A nanobody against an Asp23/Gls24 family protein

A methionine, long, flexible and apolar, lies on a helix of the target, an Asp23/Gls24 family envelope stress response protein from Eubacteriales. The binder is a 118-residue nanobody, numbered sequentially rather than by an antibody scheme. All structures and binding outcomes here are computed, and none has been checked by experiment.

Target sequence: MDVRNSIDGSLQISNEVVAKIAKLAALEIDGVADVSSGSMQSVRGLLSKASLQKPVTVDLSDGVAVVQVHVIAKYGSKIMPVCAKVQENVKQTIQNMTGITVSRVDVIVAGLEEPAADQHK

Starting nanobody: EVQLVESGGGLVQPGGSLRLSCTASGMDGFILEMGWYRQAPGNQRELAATISPSGKLTYADSVKGRFTISRDKNTVYLQMNSLKPEDTAVYYCHLVLLVSADTEEEYWGQGTQVTVSS

Here is the predicted structure of the unmutated complex.
């Protein structure tokens, strides 16, 4: 038994901290408008579970993290390069901040920034 | 307890160079940002440079091209080249920690004097 460690408390705080770090790292990338799962793509039934959950999820086992990040891409951005940059930046940021090994970062484009608001500028 | 140990300041002639370092220890959270701020006499403390955990760099316009920030683990460096008298200031190491998903804490070094004088 861990004397000073609350399994749920410590793990939840670490997962939430890692999720916060992943969100901040994703937002650093040009082409990312937001980190959100509330896009119109989330209304497709089987993806409704992802849209109802946090836009960042972390599965941390044995010091290795698997991270999933939902992003809203900026209007006009090249999606594949943006996703690749998000993957690398999230991985590097988590590893640099925490020392946790990141084995996988999944980037889900949950939506696109609407261009209509920018047409009159 | 969180400690920031700064070094590398001093007196230098215009056009000279200095390298500041700051090592953070005793942290109970994760580094969100490290950087350098500076304060000249009679002025407010202002940003000089920051580095994110991913290596994203931010510079004040007044130092861009002359200063280079870098980081190795818990130590942040500021390479200051082509120094000018207007760079004279106390340089403060700045640390932002993520101590929980909802709580960030800031820490400041004691400051190291940089004086650029002919």
């Amino acid at each position: 038994m861990d004397v000073r460690n609350s399994i749920d408390g410590s793990l939840q705080i670490s997962n939430e901290v890692v999720a916060k770090i992943a969100k901040l790292a994703a937002l650093e990338i040009d082409g990312v408008a937001d980190v959100s799962s509330g896009s119109m793509q989330s209304v497709r039934g089987l993806l409704s579970k992802a849209s109802l959950q946090k836009p960042v999820t972390v599965d941390l086992s044995d010091g290795v993290a698997v991270v999933q990040v939902h992003v809203i891409a900026k209007y006009g951005s090249k999606i594949m390069p943006v996703c690749a940059k998000v993957q690398e930046n999230v991985k590097q940021t988590i590893q640099n901040m925490t020392g946790i090994t990141v084995s996988r970062v999944d980037v889900i484009v949950a939506g696109l920034e609407e261009p209509a608001a920018d047409q009159h500028k | 307890e969180v400690q920031l140990v700064e070094s590398g300041g001093g007196l230098v002639q215009p056009g000279g160079s200095l390298r500041l370092s700051c090592t953070a220890s005793g942290m109970d959270g994760f580094i969100l940002e490290m950087g350098w701020y500076r304060q000249a006499p009679g002025n407010q403390r202002e940003l000089a440079a920051t580095i994110s955990p991913s290596g994203k760099l931010t510079y004040a316009d007044s130092v861009k091209g002359r200063f280079t920030i870098s980081r190795d683990k818990n130590t942040v460096y500021l390479q200051m080249n082509s120094l000018k008298p207007e760079d004279t200031a106390v340089y403060y190491c700045h640390l932002v920690l993520l101590v929980s998903a909802d709580t960030e804490e800031e820490y400041w070094g004691q400051g190291t004097q940089v004086t650029v004088s002919s």

Each design alters the best nanobody so far, the incumbent, and is compared with it. The starting sequence has no reliable placement on the target.

1. Here's my read on Ile31Thr+Ser100Arg: probably a loss in affinity. The changes make CDR1 more polar and add a positive charge to CDR3. Neither this design nor the start docks convincingly, so contacts cannot explain the result.

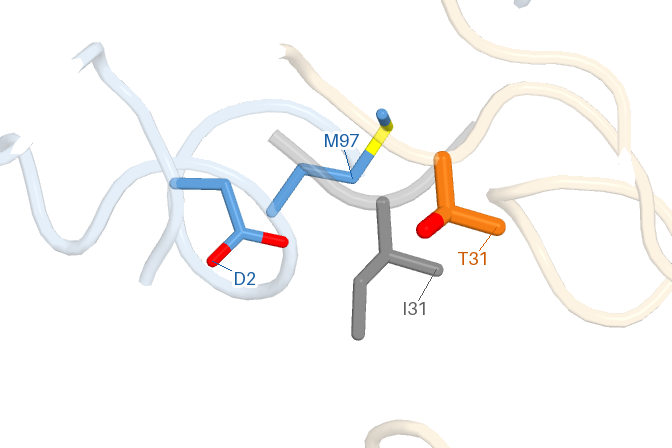
Ile31Thr near target Asp2 and Met97, with the old side chain gray, the new one orange and target residues blue. Only one of the repeated predictions is pictured each time, with dashes for its possible hydrogen bonds; the discussion ignores those that don't recur across predictions.

2. I'd call Lys56Arg a predicted winner for binding the target. A credible pose appears, with this CDR2 arginine grazing target Glu28, Ile29 and Asn89. Its broad guanidinium group may suit the acidic neighborhood, though such light contact hardly explains the gain. This becomes the incumbent.

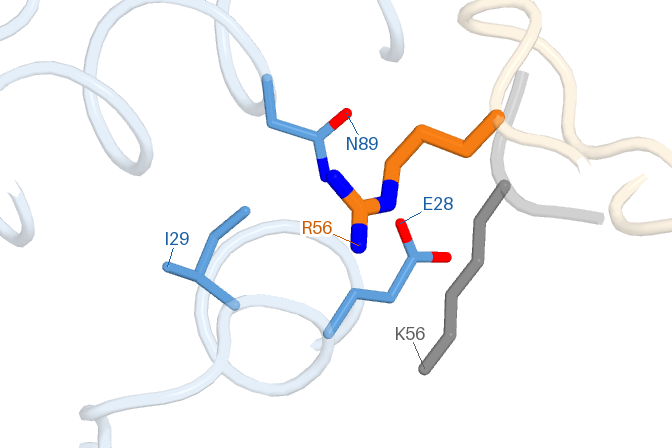
Lys56Arg with target Glu28, Ile29 and Asn89.

3. Phe30Ser+Pro53Asn behaves in the model as a severely compromised binder. In the incumbent, Phe30 of CDR1 nestles against target Leu11, Ile13, Met97 and Thr98, while Pro53 of CDR2 rests on target Thr93 and Met97 and makes a backbone hydrogen bond to target Asn96. The design has no dependable pose. Polar replacements plausibly give up hydrophobic packing, but I cannot divide the blame.

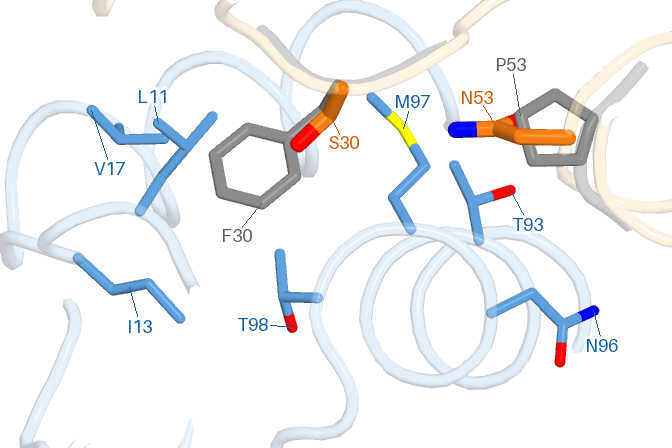
Phe30Ser+Pro53Asn laid onto the earlier pose, with target Leu11, Ile13, Thr93, Met97 and Thr98.

4. Arg56Asn likely makes a poorer binder than the incumbent. The arginine only brushed target Glu28, Ile29 and Asn89, yet with asparagine the placement becomes uncertain. I suspect a short, neutral side chain lacks the reach and charge that suit the surroundings of target Glu28.

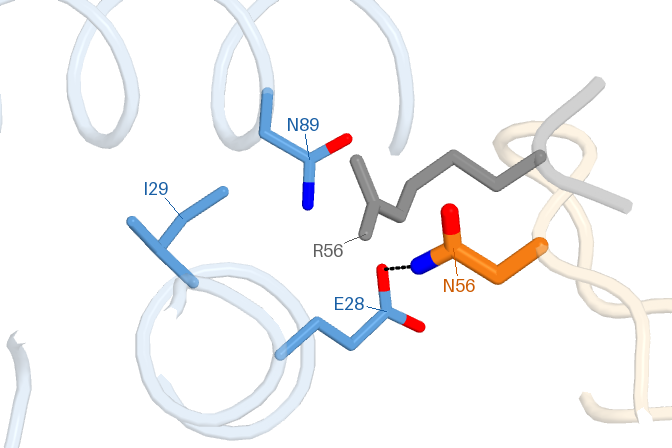
Arg56Asn with target Glu28, Ile29 and Asn89.

5. The Asp28Phe design is predicted to bind about as tightly as the incumbent. The binder's Asp28, in CDR1, just reaches target Leu11, and the phenylalanine finds no lasting partner. The pose shifts: in CDR3, Glu104 gains a salt bridge to target Lys20 while Leu98 leaves target Met97, perhaps an even trade. The change is not kept.

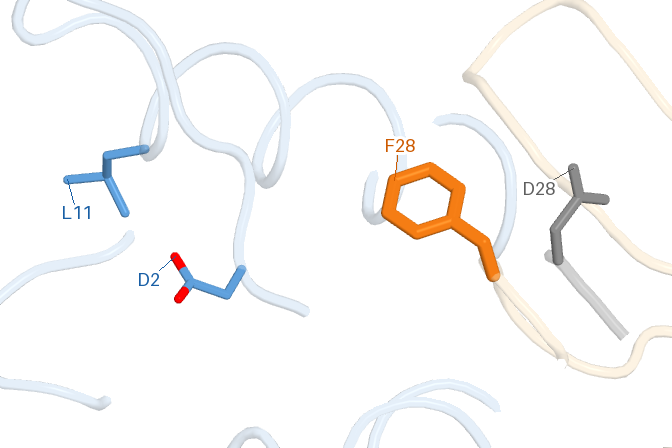
Asp28Phe with target Asp2 and Leu11.

6. The affinity of Asp28Met is estimated to be close to the incumbent's. A glancing contact with target Leu11 gives way to one with target Ser6, and binder Leu98 again loses target Met97. This position seems too peripheral for its chemistry to matter much, and aspartate stays.

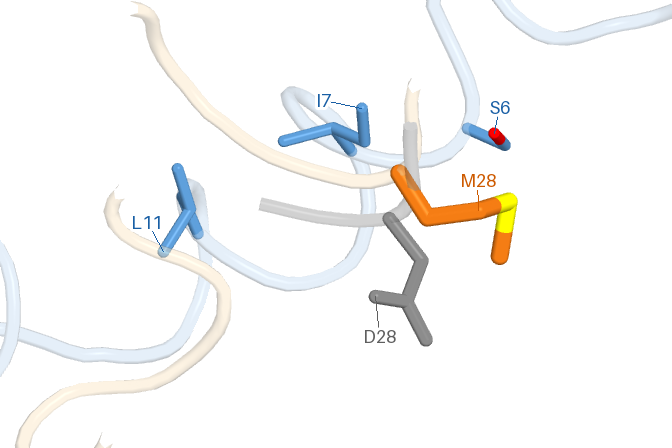
Asp28Met with target Ser6, Ile7 and Leu11.

7. My read on Leu98Asn is a probable large loss in affinity. The CDR3 leucine lies against target Lys20, Ile21 and Met97, and without it no trustworthy pose remains. Asparagine is similar in size, which suggests that this spot needs an apolar surface to meet the target's aliphatic side chains.

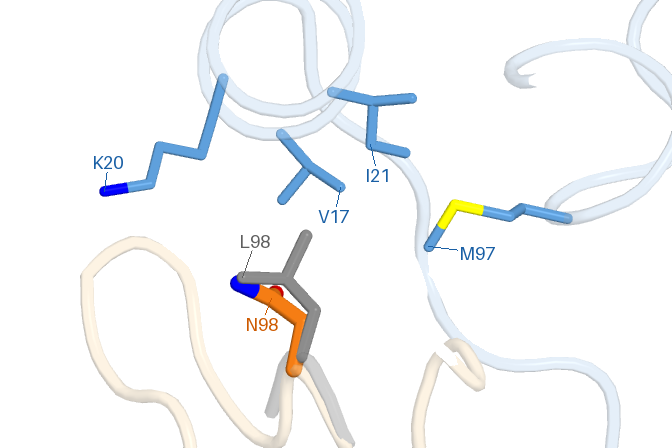
Leu98Asn laid onto the earlier pose, with target Val17, Lys20, Ile21 and Met97.

8. I'd call Leu32Tyr+Ser54Leu a heavy loser for predicted binding. Leu32 of CDR1 sits against target Leu24 and Met97, and Ser54 of CDR2 hydrogen-bonds to target Asn89 and leans on target Gln92. The design no longer docks reliably. Both replacements are bulkier and leucine has no hydroxyl, so crowding or a lost hydrogen bond could be responsible.

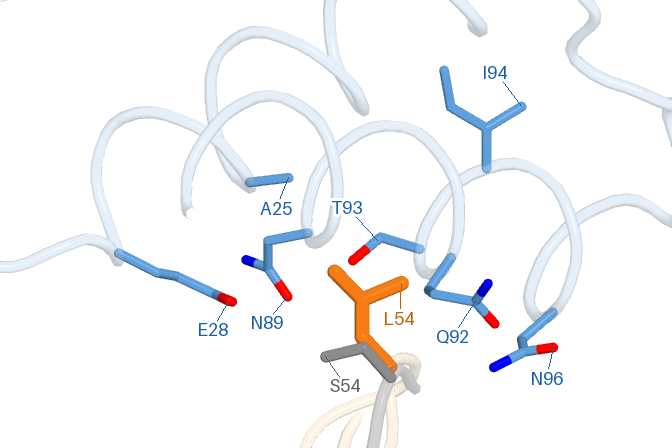
Ser54Leu laid onto the earlier pose, with target residues including Glu28, Asn89, Gln92 and Thr93.

9. Ile31Val+Ser54Lys is modelled as a badly weakened binder, again without a settled pose. Ile31 only skims target Met97, whereas Ser54 engages target Asn89 and Gln92. A long lysine may not fit where serine does, but the accompanying valine could also contribute.

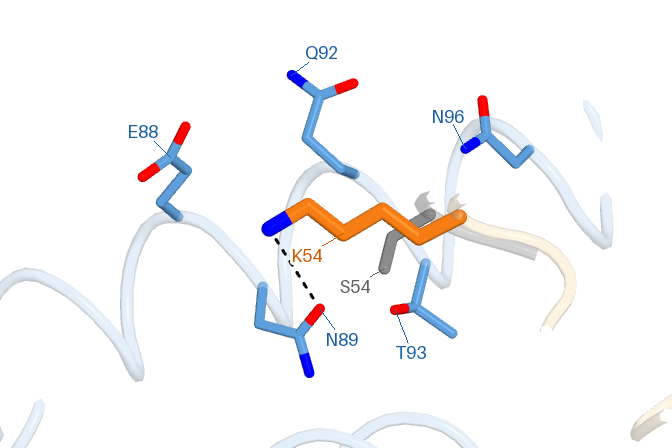
Ser54Lys with target Glu88, Asn89, Gln92, Thr93 and Asn96.

10. Ile31Gly is likely a poorer binder than the incumbent. Losing a faint contact with target Met97 seems too little to account for the uncertain docking that follows. Isoleucine may instead support the shape of CDR1, which would also fit the losses in the designs carrying threonine or valine here.

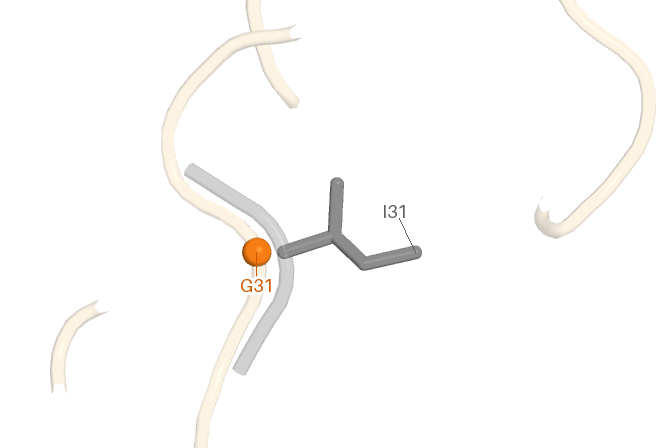
Ile31Gly, with no target residue close enough to draw.

11. The Gly29Asn design is expected to bind less tightly than the incumbent. This CDR1 glycine makes only marginal contact with target Leu11, yet the asparagine design has no clear placement. Glycine may permit a backbone turn that positions the neighboring Phe30.

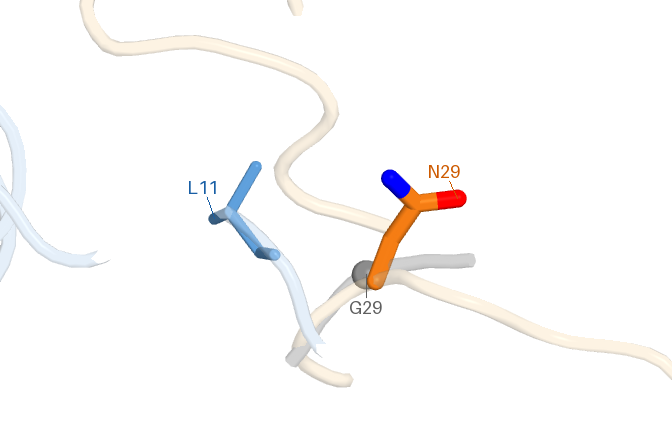
Gly29Asn with target Leu11.

12. The affinity of Ser52Arg is estimated to be higher than the incumbent's. The CDR2 serine scarcely reaches target Glu28, but arginine forms a salt bridge with it. Binder Ser54 now hydrogen-bonds to that glutamate too, and binder Arg56 to its backbone. In exchange, Ser54 leaves target Asn89 and Gln92, and Pro53 leaves target Thr93. Gathering CDR2 around the carboxylate apparently outweighs those losses, and Arg52 is carried forward.

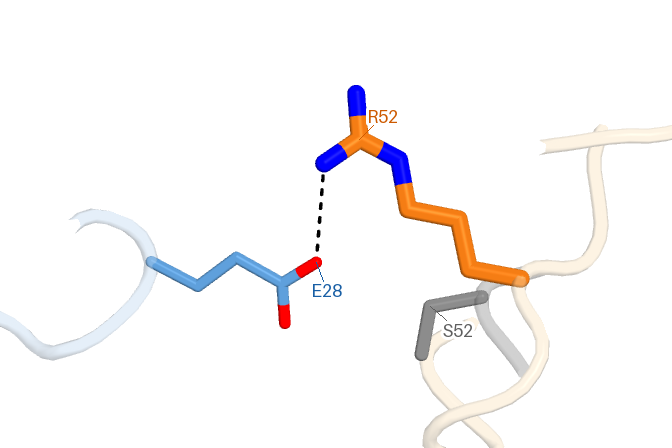
Ser52Arg with target Glu28.

13. Here's my read on Pro53Leu+Arg56Lys: probably a gain in affinity. Proline offered a backbone hydrogen bond to target Asn96 and contact with target Met97, whereas leucine spreads across target Leu24, Glu28, Thr93 and Met97. Lys56 rests against target Glu28 in place of arginine's hydrogen bond to its backbone. Binder Arg52 also settles against that glutamate, while Leu98 loses target Ile21. The wider hydrophobic coverage is an attractive explanation, but neither change is tested alone. Both enter the incumbent.

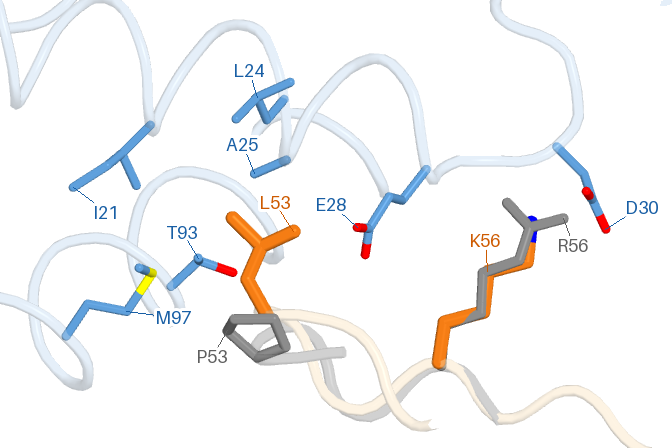
Pro53Leu+Arg56Lys, the old binder laid onto the new pose, with target Leu24, Glu28, Thr93 and Met97.

14. I'd call Asp28Phe, on this newer background, neutral for predicted binding. The binder's aspartate now has no persistent target contact, and phenylalanine reaches target Ser10. A ring against a small polar residue probably buries little, and the incumbent stands.

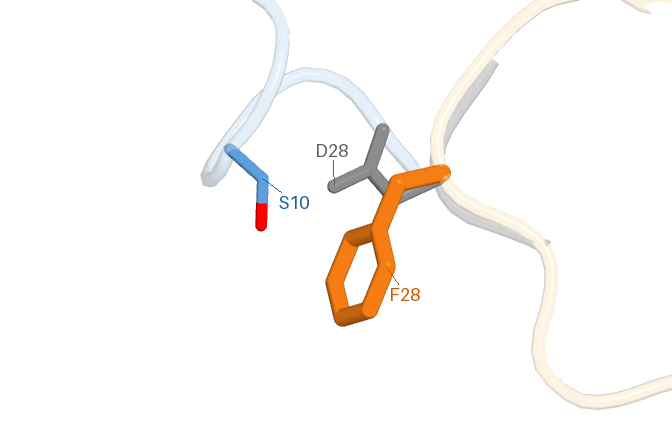
Asp28Phe, the old binder laid onto the new pose, with target Ser10.

15. Glu33Arg behaves in the model as a severely compromised binder. Neither side chain at this CDR1 position holds a target contact, but binder Arg52 loses its salt bridge to target Glu28. I infer an indirect effect: Glu33 may help orient Arg52, whereas a second arginine may repel it.

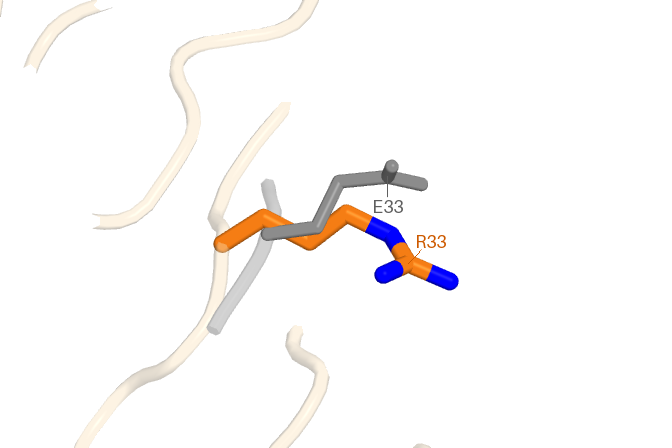
Glu33Arg, with no target residue close enough to draw.

16. Glu33Arg+Arg52Ser is likely a better binder than the incumbent. Arg33 still stays clear of the target. Ser52 hydrogen-bonds to target Glu28, replacing arginine's salt bridge and packing, and binder Leu53 loses its contact with that glutamate. Only position 52 separates this from the preceding design, so Arg33 is much better paired with serine, perhaps because the pair keeps a positive charge without internal repulsion. Both changes are adopted.

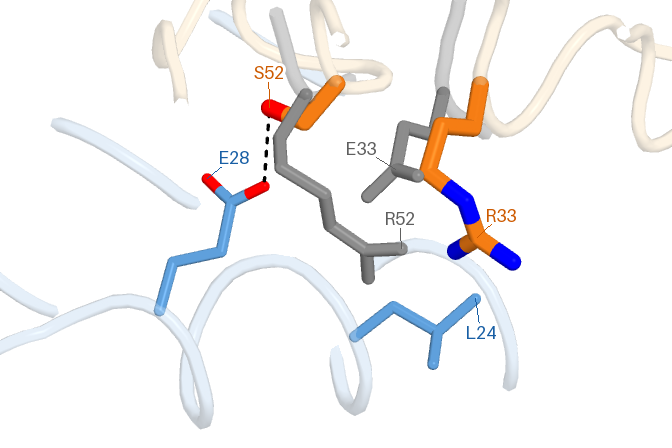
Glu33Arg+Arg52Ser with target Leu24 and Glu28.

17. The Ser100Val design is predicted to bind far less tightly than the incumbent. Neither residue makes a stable target contact, so the contacts offer no explanation. A branched side chain might disturb the shape of CDR3, but that is a guess.

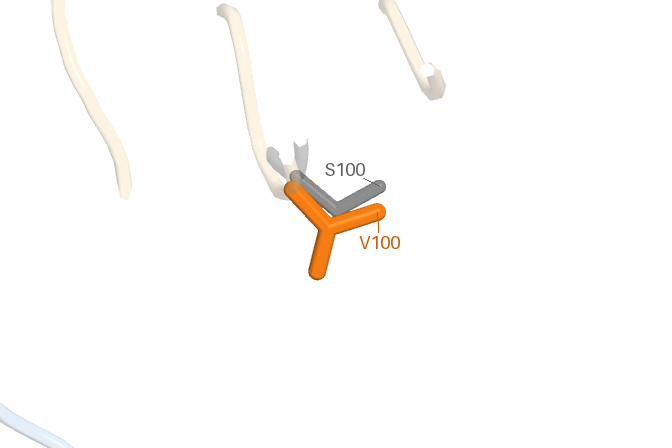
Ser100Val, with no target residue close enough to draw.

18. The affinity of Phe30Tyr+Leu57Thr is estimated to be close to the incumbent's. Tyrosine keeps phenylalanine's contacts with target Val17, Met97 and Thr98, and exchanges target Arg4 for Leu11. Position 57, in CDR2, stays off the target with either side chain. Either aromatic ring seems to serve, and neither change is kept.

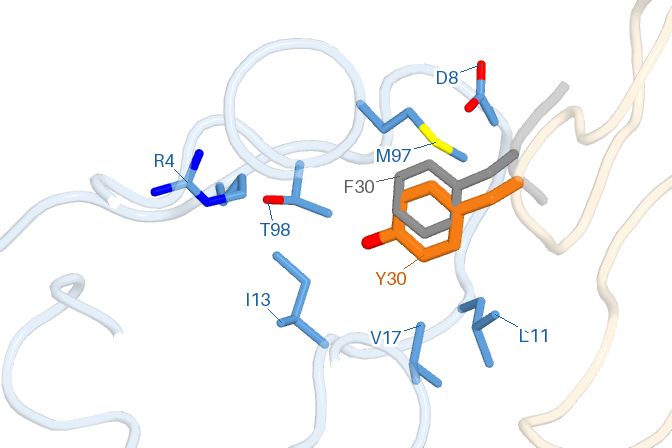
Phe30Tyr with target Arg4, Leu11, Val17, Met97 and Thr98.

19. My read on Gly29Tyr+Ser54Gly is a probable loss in affinity. Gly29 lightly meets target Asn5, and tyrosine holds no contact. Gly54 hydrogen-bonds to target Glu28 through its backbone, but lacks serine's hydroxyl and its contact with target Thr93. Restricting CDR1 or stripping this CDR2 side chain could each be the cause.

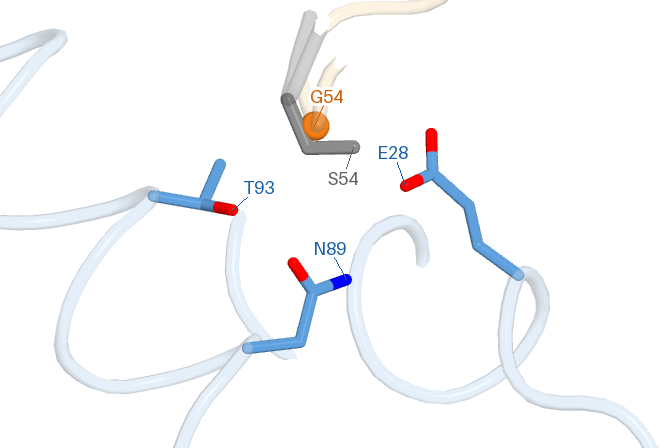
Ser54Gly with target Glu28, Asn89 and Thr93.

The best design overall is design 16. Because positions 52 and 56 have returned to their original residues, it differs from the start only by Glu33Arg+Pro53Leu. It is predicted to bind far better than the start, with an interface modelled at moderate confidence.

Final nanobody: EVQLVESGGGLVQPGGSLRLSCTASGMDGFILRMGWYRQAPGNQRELAATISLSGKLTYADSVKGRFTISRDKNTVYLQMNSLKPEDTAVYYCHLVLLVSADTEEEYWGQGTQVTVSS

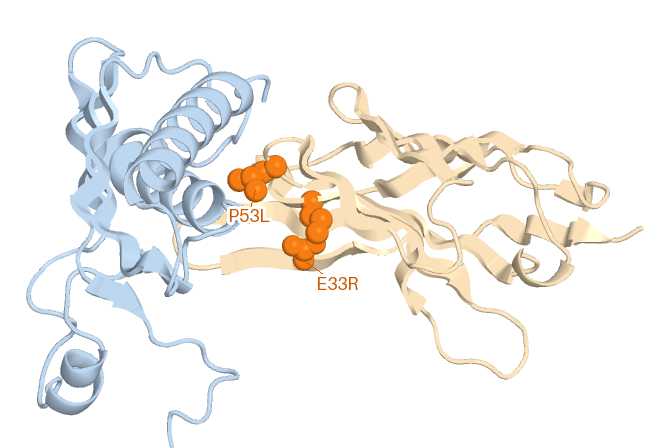
The final complex, target pale blue and binder pale orange, with side chains that differ from the start as orange spheres.

The predictions favor a binder that covers the target's apolar helical surface. That means an aromatic ring at binder position 30 against target Val17, Met97 and Thr98, Leu32 against target Leu24, Leu53 across target Leu24, Thr93 and Met97, and Leu98 along target Lys20. In CDR3, Ala101 also meets target Glu16 and Val17, and Glu104 pairs with target Lys20, though neither binder position is varied.

At target Glu28, the predictions favor hydrogen-bond donors from CDR2: small hydroxyl side chains at 52 and 54, and a long basic residue at 56 that reaches the glutamate's backbone. Arg33 belongs with Ser52, and combining it with Arg52 is strongly disfavored. The models also argue against asparagine at 56 or 98 and, less directly because those changes come in pairs, against small polar residues at 30 and 53, a bulkier residue at 32, or replacing Ser54. Binder Gly29, Ile31 and Ser100 are best retained despite having little or no target contact, while hydrophobic side chains at binder position 28 bring no predicted benefit.